The starting design was an 86-residue helical minibinder modeled against an MmcQ/YjbR family DNA-binding protein from Rhodococcus.

Target sequence: MAHPVRFDDDDALLRRVRELALGFPGAAEKVSHGRPQFFTTKTFAVYGATVKGDHHSSRWARSLQFLPDPDEHDALVGDTRFFVPAYWGPAGWLGLDLTVAEPDWDEVRELIDMSYRRTATRRLVAELDARS

Starting design: SLADRIRQVAGEIDDLDAFLFMELRNNGFTGLDDNIEDDDAAARLFEGLAGEIRDPASRRLFRRFLAEFLEKVREYARLVREYRAQ

Predicted starting complex, target first:
Amino acid sequence: MAHPVRFDDDDALLRRVRELALGFPGAAEKVSHGRPQFFTTKTFAVYGATVKGDHHSSRWARSLQFLPDPDEHDALVGDTRFFVPAYWGPAGWLGLDLTVAEPDWDEVRELIDMSYRRTATRRLVAELDARS
Amino acid sequence: SLADRIRQVAGEIDDLDAFLFMELRNNGFTGLDDNIEDDDAAARLFEGLAGEIRDPASRRLFRRFLAEFLEKVREYARLVREYRAQ
Repeated sequence: MAHPVRFDDDDALLRRVRELALGFPGAAEKVSHGRPQFFTTKTFAVYGATVKGDHHSSRWARSLQFLPDPDEHDALVGDTRFFVPAYWGPAGWLGLDLTVAEPDWDEVRELIDMSYRRTATRRLVAELDARS
Repeated sequence: SLADRIRQVAGEIDDLDAFLFMELRNNGFTGLDDNIEDDDAAARLFEGLAGEIRDPASRRLFRRFLAEFLEKVREYARLVREYRAQ
């Protein structure tokens, strides 16, 4: 036991994100530093995000962190549901606050898919494409 | 209060630790124990691997937040000593 849990396992938004993320080929889940992370060899989604300088804030506790294509970054940030997460923002990651409005789960799946394609091996992406 | 400041700095260290471990894993350093609670041990690990990150942008970003991590660990130690001296 290294870090306090920073999520509620009964959180309905988390359950939907988990369902979508674990549907991708080779996807697994682990808790790292108190947050659910979804990964193959690399992490492609995290549930919840830190507020820099306010570690105990729950402001973005119910959010999806993902790695967008670089050419979509600025368009996404122009939407008030999205935010630049602490530390991971400079690495190109964005967060989607799932509490601002009822999530469009087709949109959420597409954001996870984009992040997955940027992080997973070519073999796993080929497996994903074959499922069409 | 001093206790509040200590708690704030400890939280900042934890957040930086989370980022540094994730950045290492995503740069190919697999099999690391990302639940190391000893900040000095984590610092030694991070310092030892920083130069081995091959992507220059990733290495630069890692070193930036590693410097911040080390600064906060030193600040934490100073604050705890001050608190215990009360």

The binder laid its first helix across the target, with Asp15 bridging to target Arg6, Ala18 and Phe21 against target His33, and Phe19 and Met22 against target Trp88. In a binder loop, Asp34 paired with target Lys30, while Leu61 and Phe65 of the third helix covered target Pro90. All structures and binding effects described here were computed, and none was tested by experiment. Each candidate was built from and compared with the reference, the best design up to that point.

The first candidate carried Asp14→Glu/Glu23→Pro, both in the first helix. Asp14 had hydrogen-bonded to target His3 and rested against target His55, whereas Glu23 had no persistent contact. The pair was predicted to diminish binding greatly, and no reliable placement emerged. Proline cannot donate a backbone hydrogen bond, so distortion of the helix was the likelier cause.

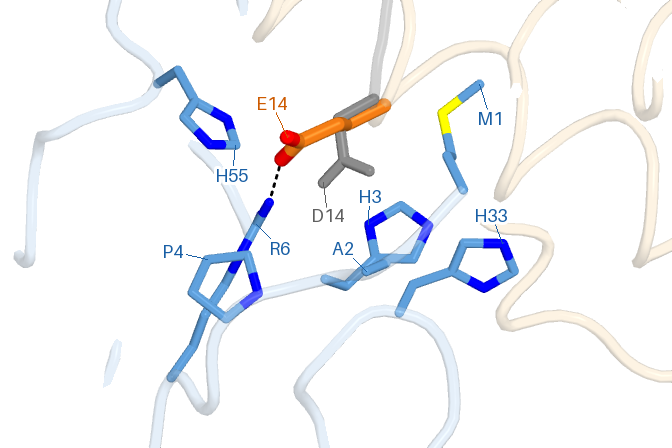
Asp14→Glu near target His3, Arg6, His33 and His55, with the old side chain in gray, the new one in orange and target residues in blue. The close-ups each come from a single predicted structure, whose polar contacts are dashed; some don't hold up in repeat predictions, and the text doesn't count them.

Leu16→Met/Arg25→Pro altered the same helix. Leu16 had lain against target Tyr87, and Arg25 had hydrogen-bonded to target Gln37 and Thr43 while close to the like charge of target Lys30. This candidate scored far below the reference and could not be positioned with confidence. Proline probably disturbed the helix as well as removing those bonds, although methionine may have contributed.

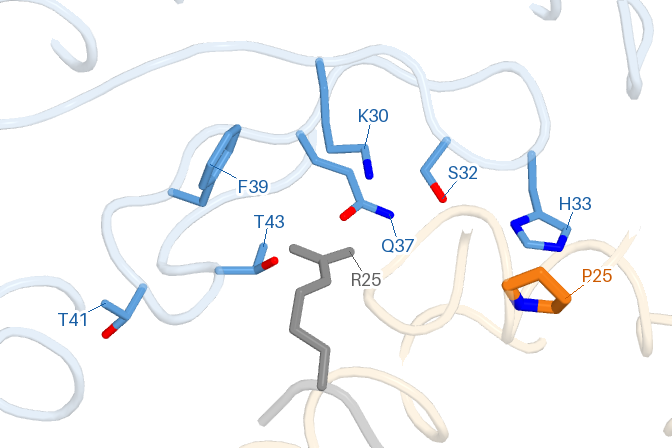
Arg25→Pro, overlaid on the earlier pose, near target Lys30, Gln37 and Thr43.

Arg7→Leu/Gln8→Glu changed two residues near the start of the helix that had only grazed target His56 and Gly53, respectively. Predicted binding was improved, and the candidate became the reference. Leu7 remained marginal, but Glu8 hydrogen-bonded to the backbone of target Asp54 and His55. A carboxylate is a good acceptor for backbone amides, which may have outweighed repulsion from target Asp54, though the two replacements were not separated.

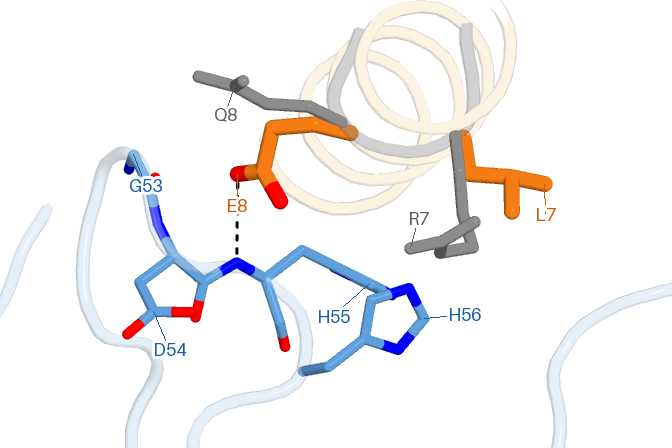
Arg7→Leu/Gln8→Glu beside target Gly53, Asp54, His55 and His56.

Asp14→Asn/Asn26→Asp/Leu61→Met spanned both contacting helices. In this reference, Asp14 had brushed target His3, His33 and His55. Asn26 had met target Lys42 and Thr43, bonding to the latter's backbone, and Leu61 had covered target Pro90 and Ala91. The candidate was predicted to bind more weakly. Asn14 gained a hydrogen bond to target His3, but Asp26 lost its packing with target Thr43 despite keeping the backbone bond, and Met61 lost target Ala91. Looser packing may have offset the polar gain.

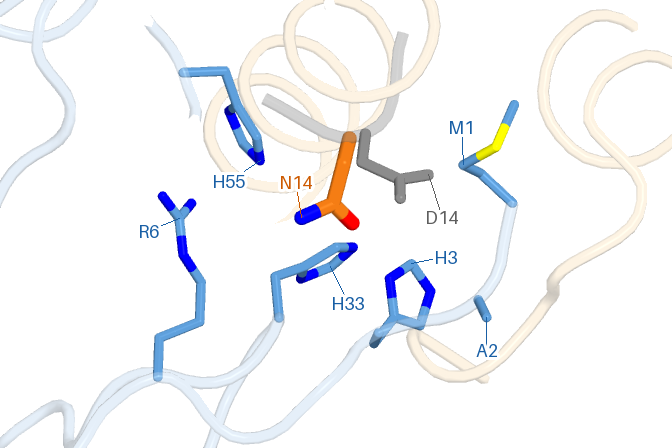
Asp14→Asn near target His3, Arg6, His33 and His55.

In Asp17→Asn/Ala18→Gly/Arg64→Tyr, the first two sites adjoined target His33, which Asp17 had hydrogen-bonded and Ala18 had leaned against. Arg64 had only skimmed target Pro90. The combination was predicted to be deleterious. Asn17 retained the hydrogen bond, Gly18 met the histidine through a backbone bond, and Tyr64 found no lasting partner. Glycine removed a packing methyl group and tends to destabilize helices, which offered a plausible explanation.

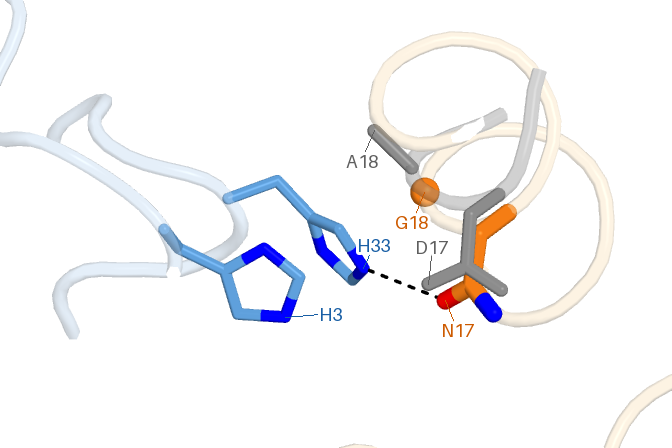
Asp17→Asn/Ala18→Gly near target His3 and His33.

Glu23→Val/Phe65→Val replaced a residue at the fringe of target Trp88 and a ring that had lain against target Tyr87 and Pro90. Predicted binding was sharply reduced, with no dependable model of the complex. Valine was probably too short to fill the space left by the ring, and its branching suits helices poorly at either site.

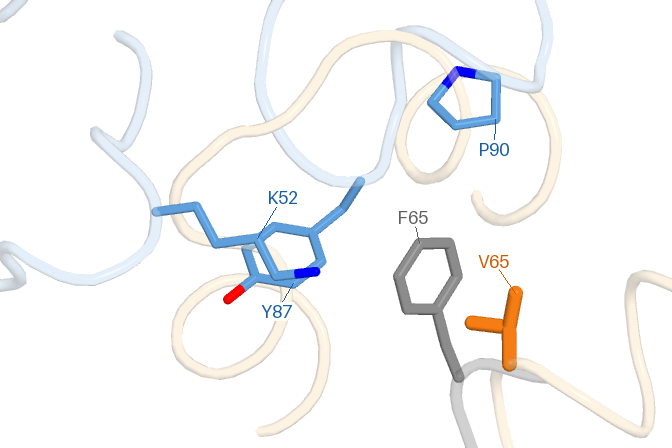
Phe65→Val, overlaid on the earlier pose, near target Lys52, Tyr87 and Pro90.

Asp15→Val/Glu68→Phe exchanged two acids for nonpolar residues. Asp15 had formed a salt bridge with target Arg6, hydrogen-bonded to target His55 and touched target Thr50 and Tyr87; Glu68 had paired with target Lys52. The candidate was predicted to bind far more weakly, and its placement was uncertain. Both salt bridges were removed at once, but poor fit of valine or phenylalanine could equally have been responsible.

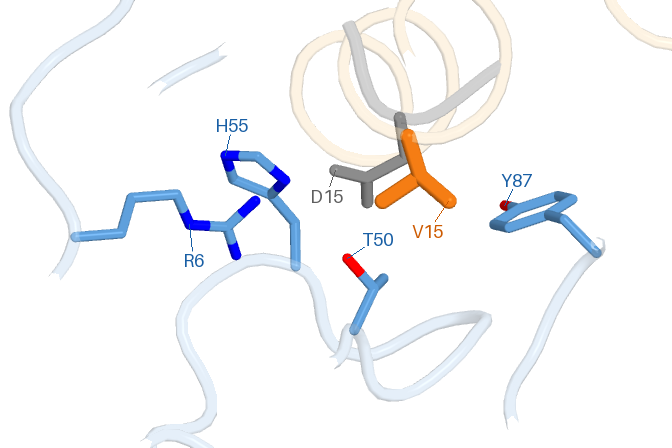
Asp15→Val, overlaid on the earlier pose, among target Arg6, Thr50, His55 and Tyr87.

Met22→Leu/Arg25→Glu/Glu37→Tyr involved the first helix and the loop. Met22 had nestled among target Thr43, Val46 and Trp88, Arg25 had sat near target Lys30, and Glu37 had bonded to the backbone of target Met1 and Ala2. The candidate scored below the reference. Glu25 formed a salt bridge with target Lys30, but binder Asp34 lost its own, so the lysine had merely changed partners. Leu22 no longer reached target Val46, and Tyr37 left the target's N-terminus. These losses probably accounted for the decline.

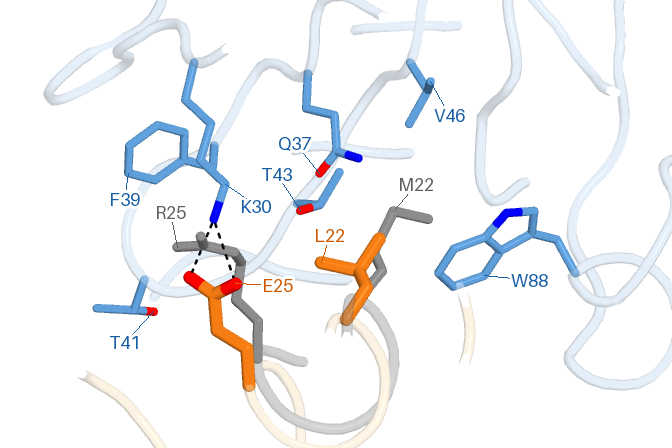
Met22→Leu/Arg25→Glu near target Lys30, Gln37, Thr43, Val46 and Trp88.

Glu8→Tyr/Phe19→Glu affected the acid bonded to the backbone of target Asp54 and His55 and the ring set against target Tyr87 and Trp88. The pair was predicted to be strongly deleterious, and no credible binding arrangement was found. A charge against two aromatic rings would be costly to strip of water, and losing the Glu8 bonds may have added to the penalty.

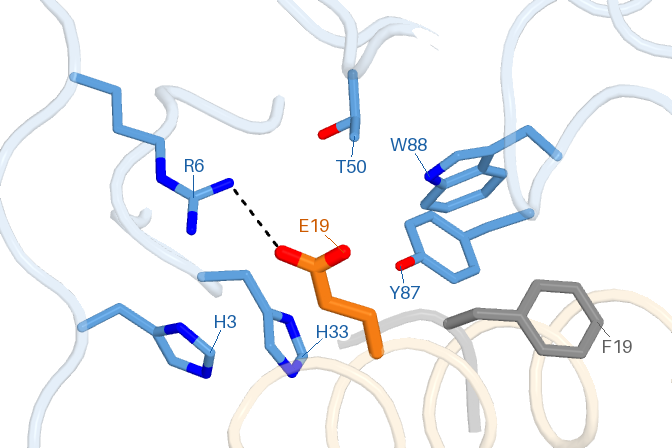
Phe19→Glu near target His33, Tyr87 and Trp88.

Asp17→Glu/Asp34→Glu/Leu61→Met lengthened three side chains without changing charge. Asp17 had bonded to target His33, Asp34 to target Lys30 and Ser32, and Leu61 had rested on target Pro90 and Ala91. Predicted binding was greatly reduced. Most contacts nevertheless survived, although Glu34 gave up the hydrogen bond to target Ser32 and gained a backbone bond to target His33. Longer, more flexible side chains may have cost more to immobilize, but the contacts did not explain the size of the drop.

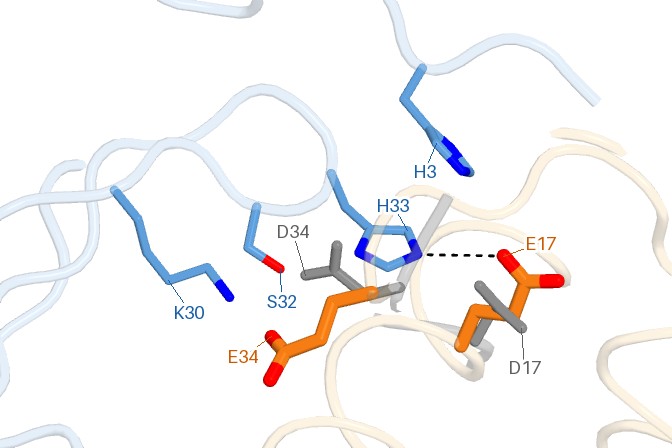
Asp17→Glu/Asp34→Glu near target His3, Lys30, Ser32 and His33.

Phe19→Leu/Leu61→Ala/Glu68→Asn shortened three contacting residues. Phe19 had engaged target Tyr87 and Trp88, Leu61 target Pro90 and Ala91, and Glu68 target Lys52. This candidate scored far below the reference and lacked a trustworthy position on the target. Shrinking two neighboring hydrophobic contacts while removing a salt bridge probably left too little complementary surface.

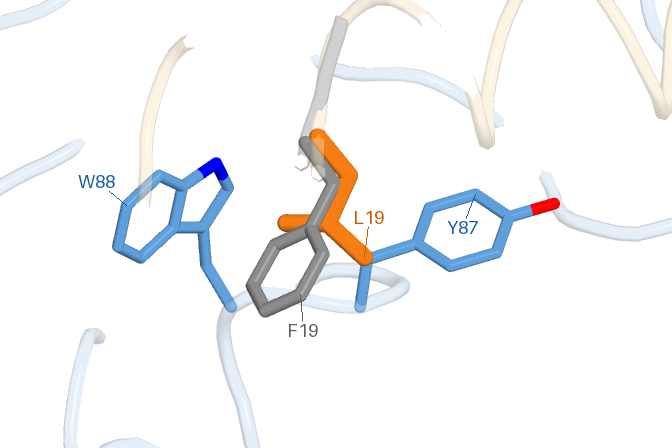
Phe19→Leu, overlaid on the earlier pose, beside target Tyr87 and Trp88.

Glu8→Gln/Gly11→Leu lay beside the target loop bearing His55. Glu8 had bonded to that loop's backbone, and the backbone of Gly11 had bonded to the histidine. The replacements were predicted to diminish binding severely, leaving the complex poorly defined. Because the starting design had docked with Gln8, suspicion fell mainly on Leu11, whose bulk may have blocked close approach of the helix.

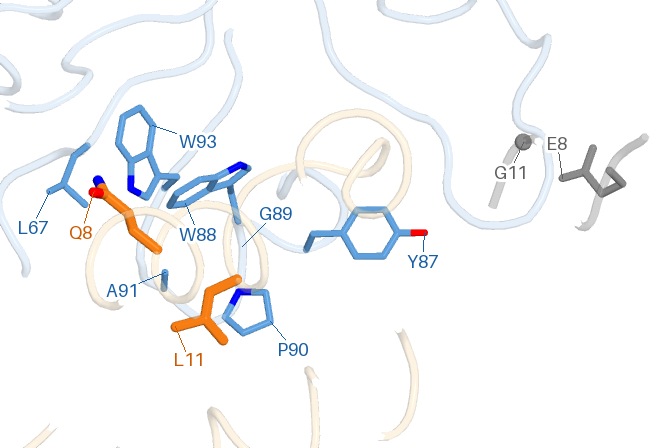
Glu8→Gln/Gly11→Leu, overlaid on the earlier pose, with target residues including Tyr87, Trp88, Pro90 and Trp93.

Ala3→Arg/Asp17→Ser/Leu70→Gln combined two sites lacking persistent target contacts with the aspartate bonded to target His33. The candidate was predicted to bind more tightly and was adopted as the reference. Ser17 kept the hydrogen bond and also lay against the histidine, while the backbones of binder Asp34 and Asn35 gained bonds to target His33 and His3, respectively. A small, neutral side chain may have let the binder's loop settle closer. Arg3 and Gln70 stayed off the interface, although indirect effects could not be excluded.

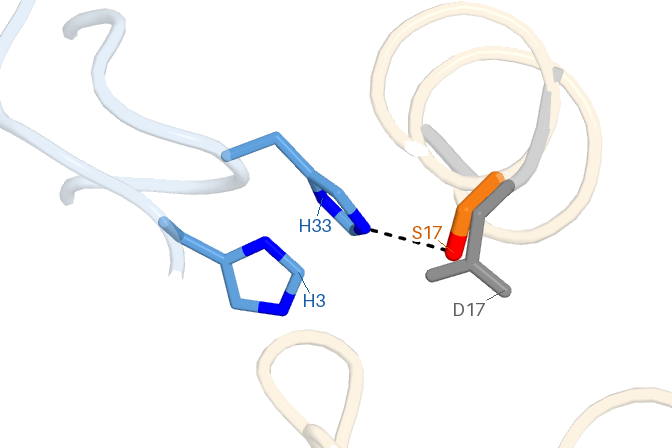
Asp17→Ser near target His3 and His33.

In Asp15→Leu/Asn26→Gln, the aspartate had formed a salt bridge with target Arg6 and hydrogen bonds with target Thr50 and His55, while the asparagine had contacted target Lys42 and Thr43. The pair was predicted to boost binding, and this candidate became the reference. Gln26 preserved the asparagine's contacts, and Leu15 fitted among target Thr50, Lys52, Tyr87 and Trp88. Binder Asp14 took over the bridge to target Arg6, and binder Glu12 and Ala18 gained contacts with target Tyr87 and Trp88, respectively, although contacts with target His55 were lost. The site apparently welcomed nonpolar packing while a neighbor satisfied the arginine. Valine, tried earlier alongside Glu68→Phe, is shorter and less suited to a helix.

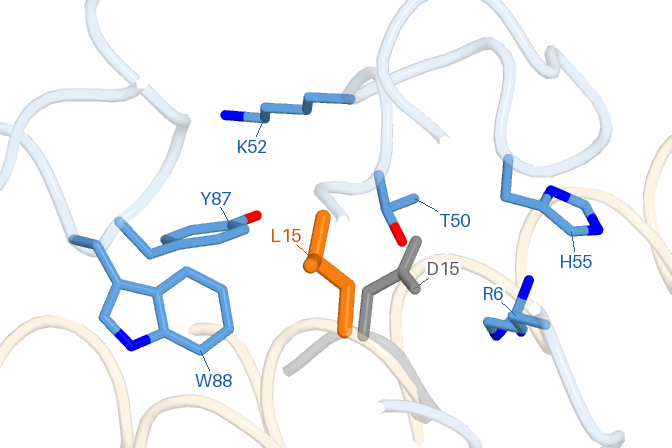
Asp15→Leu among target Arg6, Thr50, Lys52, His55, Tyr87 and Trp88.

Leu15→Glu/Glu68→Met replaced that leucine, together with a glutamate that by then only grazed target Lys52 and Tyr87. Predicted binding was reduced. Glu15 hydrogen-bonded to target Thr50 and still touched target Tyr87, but lost target Lys52 and Trp88, and the contacts recently gained by binder Glu12 and Ala18 disappeared. Met68 remained peripheral. The result was consistent with a preference for leucine over an acid at position 15.

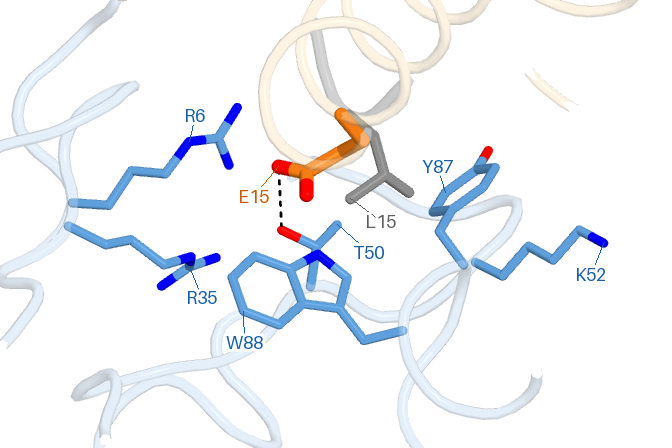
Leu15→Glu among target Arg6, Thr50, Lys52, Tyr87 and Trp88.

Asp14→Glu/Met22→Ile concerned the acid bonded to target His3 and Arg6 and the methionine lying against target Thr43, Trp88 and Trp93. Predicted binding was essentially unchanged, and the reference was retained. Glu14 kept the bond to target His3 and touched target His33 but lost the salt bridge, while Ile22 traded target Trp93 for Gln37. Gains and losses may have canceled. Tolerance of Glu14 here also pointed to proline as the problem in the first candidate.

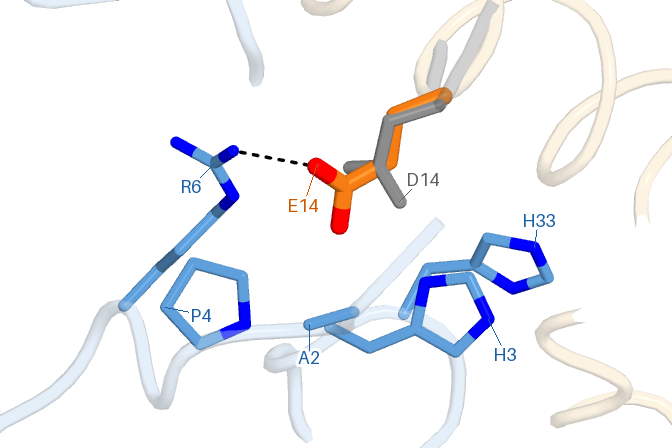
Asp14→Glu near target His3, Arg6 and His33.

The best design overall carried Ala3→Arg/Arg7→Leu/Gln8→Glu/Asp15→Leu/Asp17→Ser/Asn26→Gln/Leu70→Gln. It scored far above the starting design, with a confidently modeled interface.

Final design: SLRDRILEVAGEIDLLSAFLFMELRQNGFTGLDDNIEDDDAAARLFEGLAGEIRDPASRRLFRRFLAEFQEKVREYARLVREYRAQ

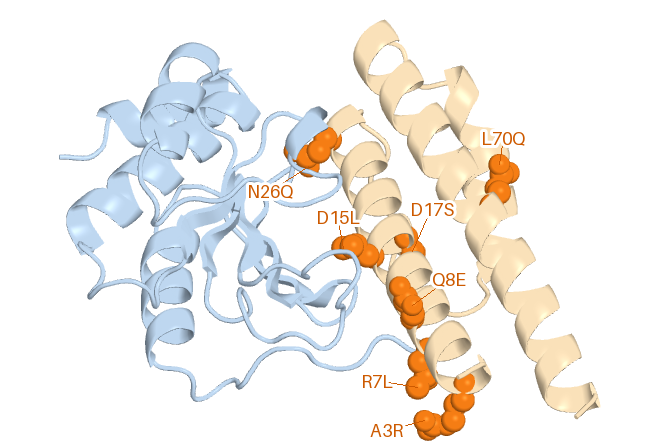
The whole final complex, with the target in pale blue, the binder in pale orange and side chains differing from the start as orange spheres.

Taken together, the predictions favored a substantial hydrophobic surface against target Tyr87, Trp88 and Pro90, supplied by leucine at binder positions 15 and 61, phenylalanine at 19 and 65, and methionine or possibly isoleucine at 22. Beside target His33, they favored a small hydrogen-bonding residue at binder position 17 and alanine at 18. Polar anchors surrounded this patch: an acid at binder position 14 near target His3 and Arg6, an amide at 26 for the backbone of target Thr43, aspartate at 34 for target Lys30 and Ser32, and glutamate at 37 along the target's N-terminus. Since every replacement was made in combination, these individual preferences remained inferences. The predictions argued against proline or added glycine in the binder's first helix, bulk at position 11, smaller or charged residues in the hydrophobic patch, and new salt bridges that merely displaced existing ones.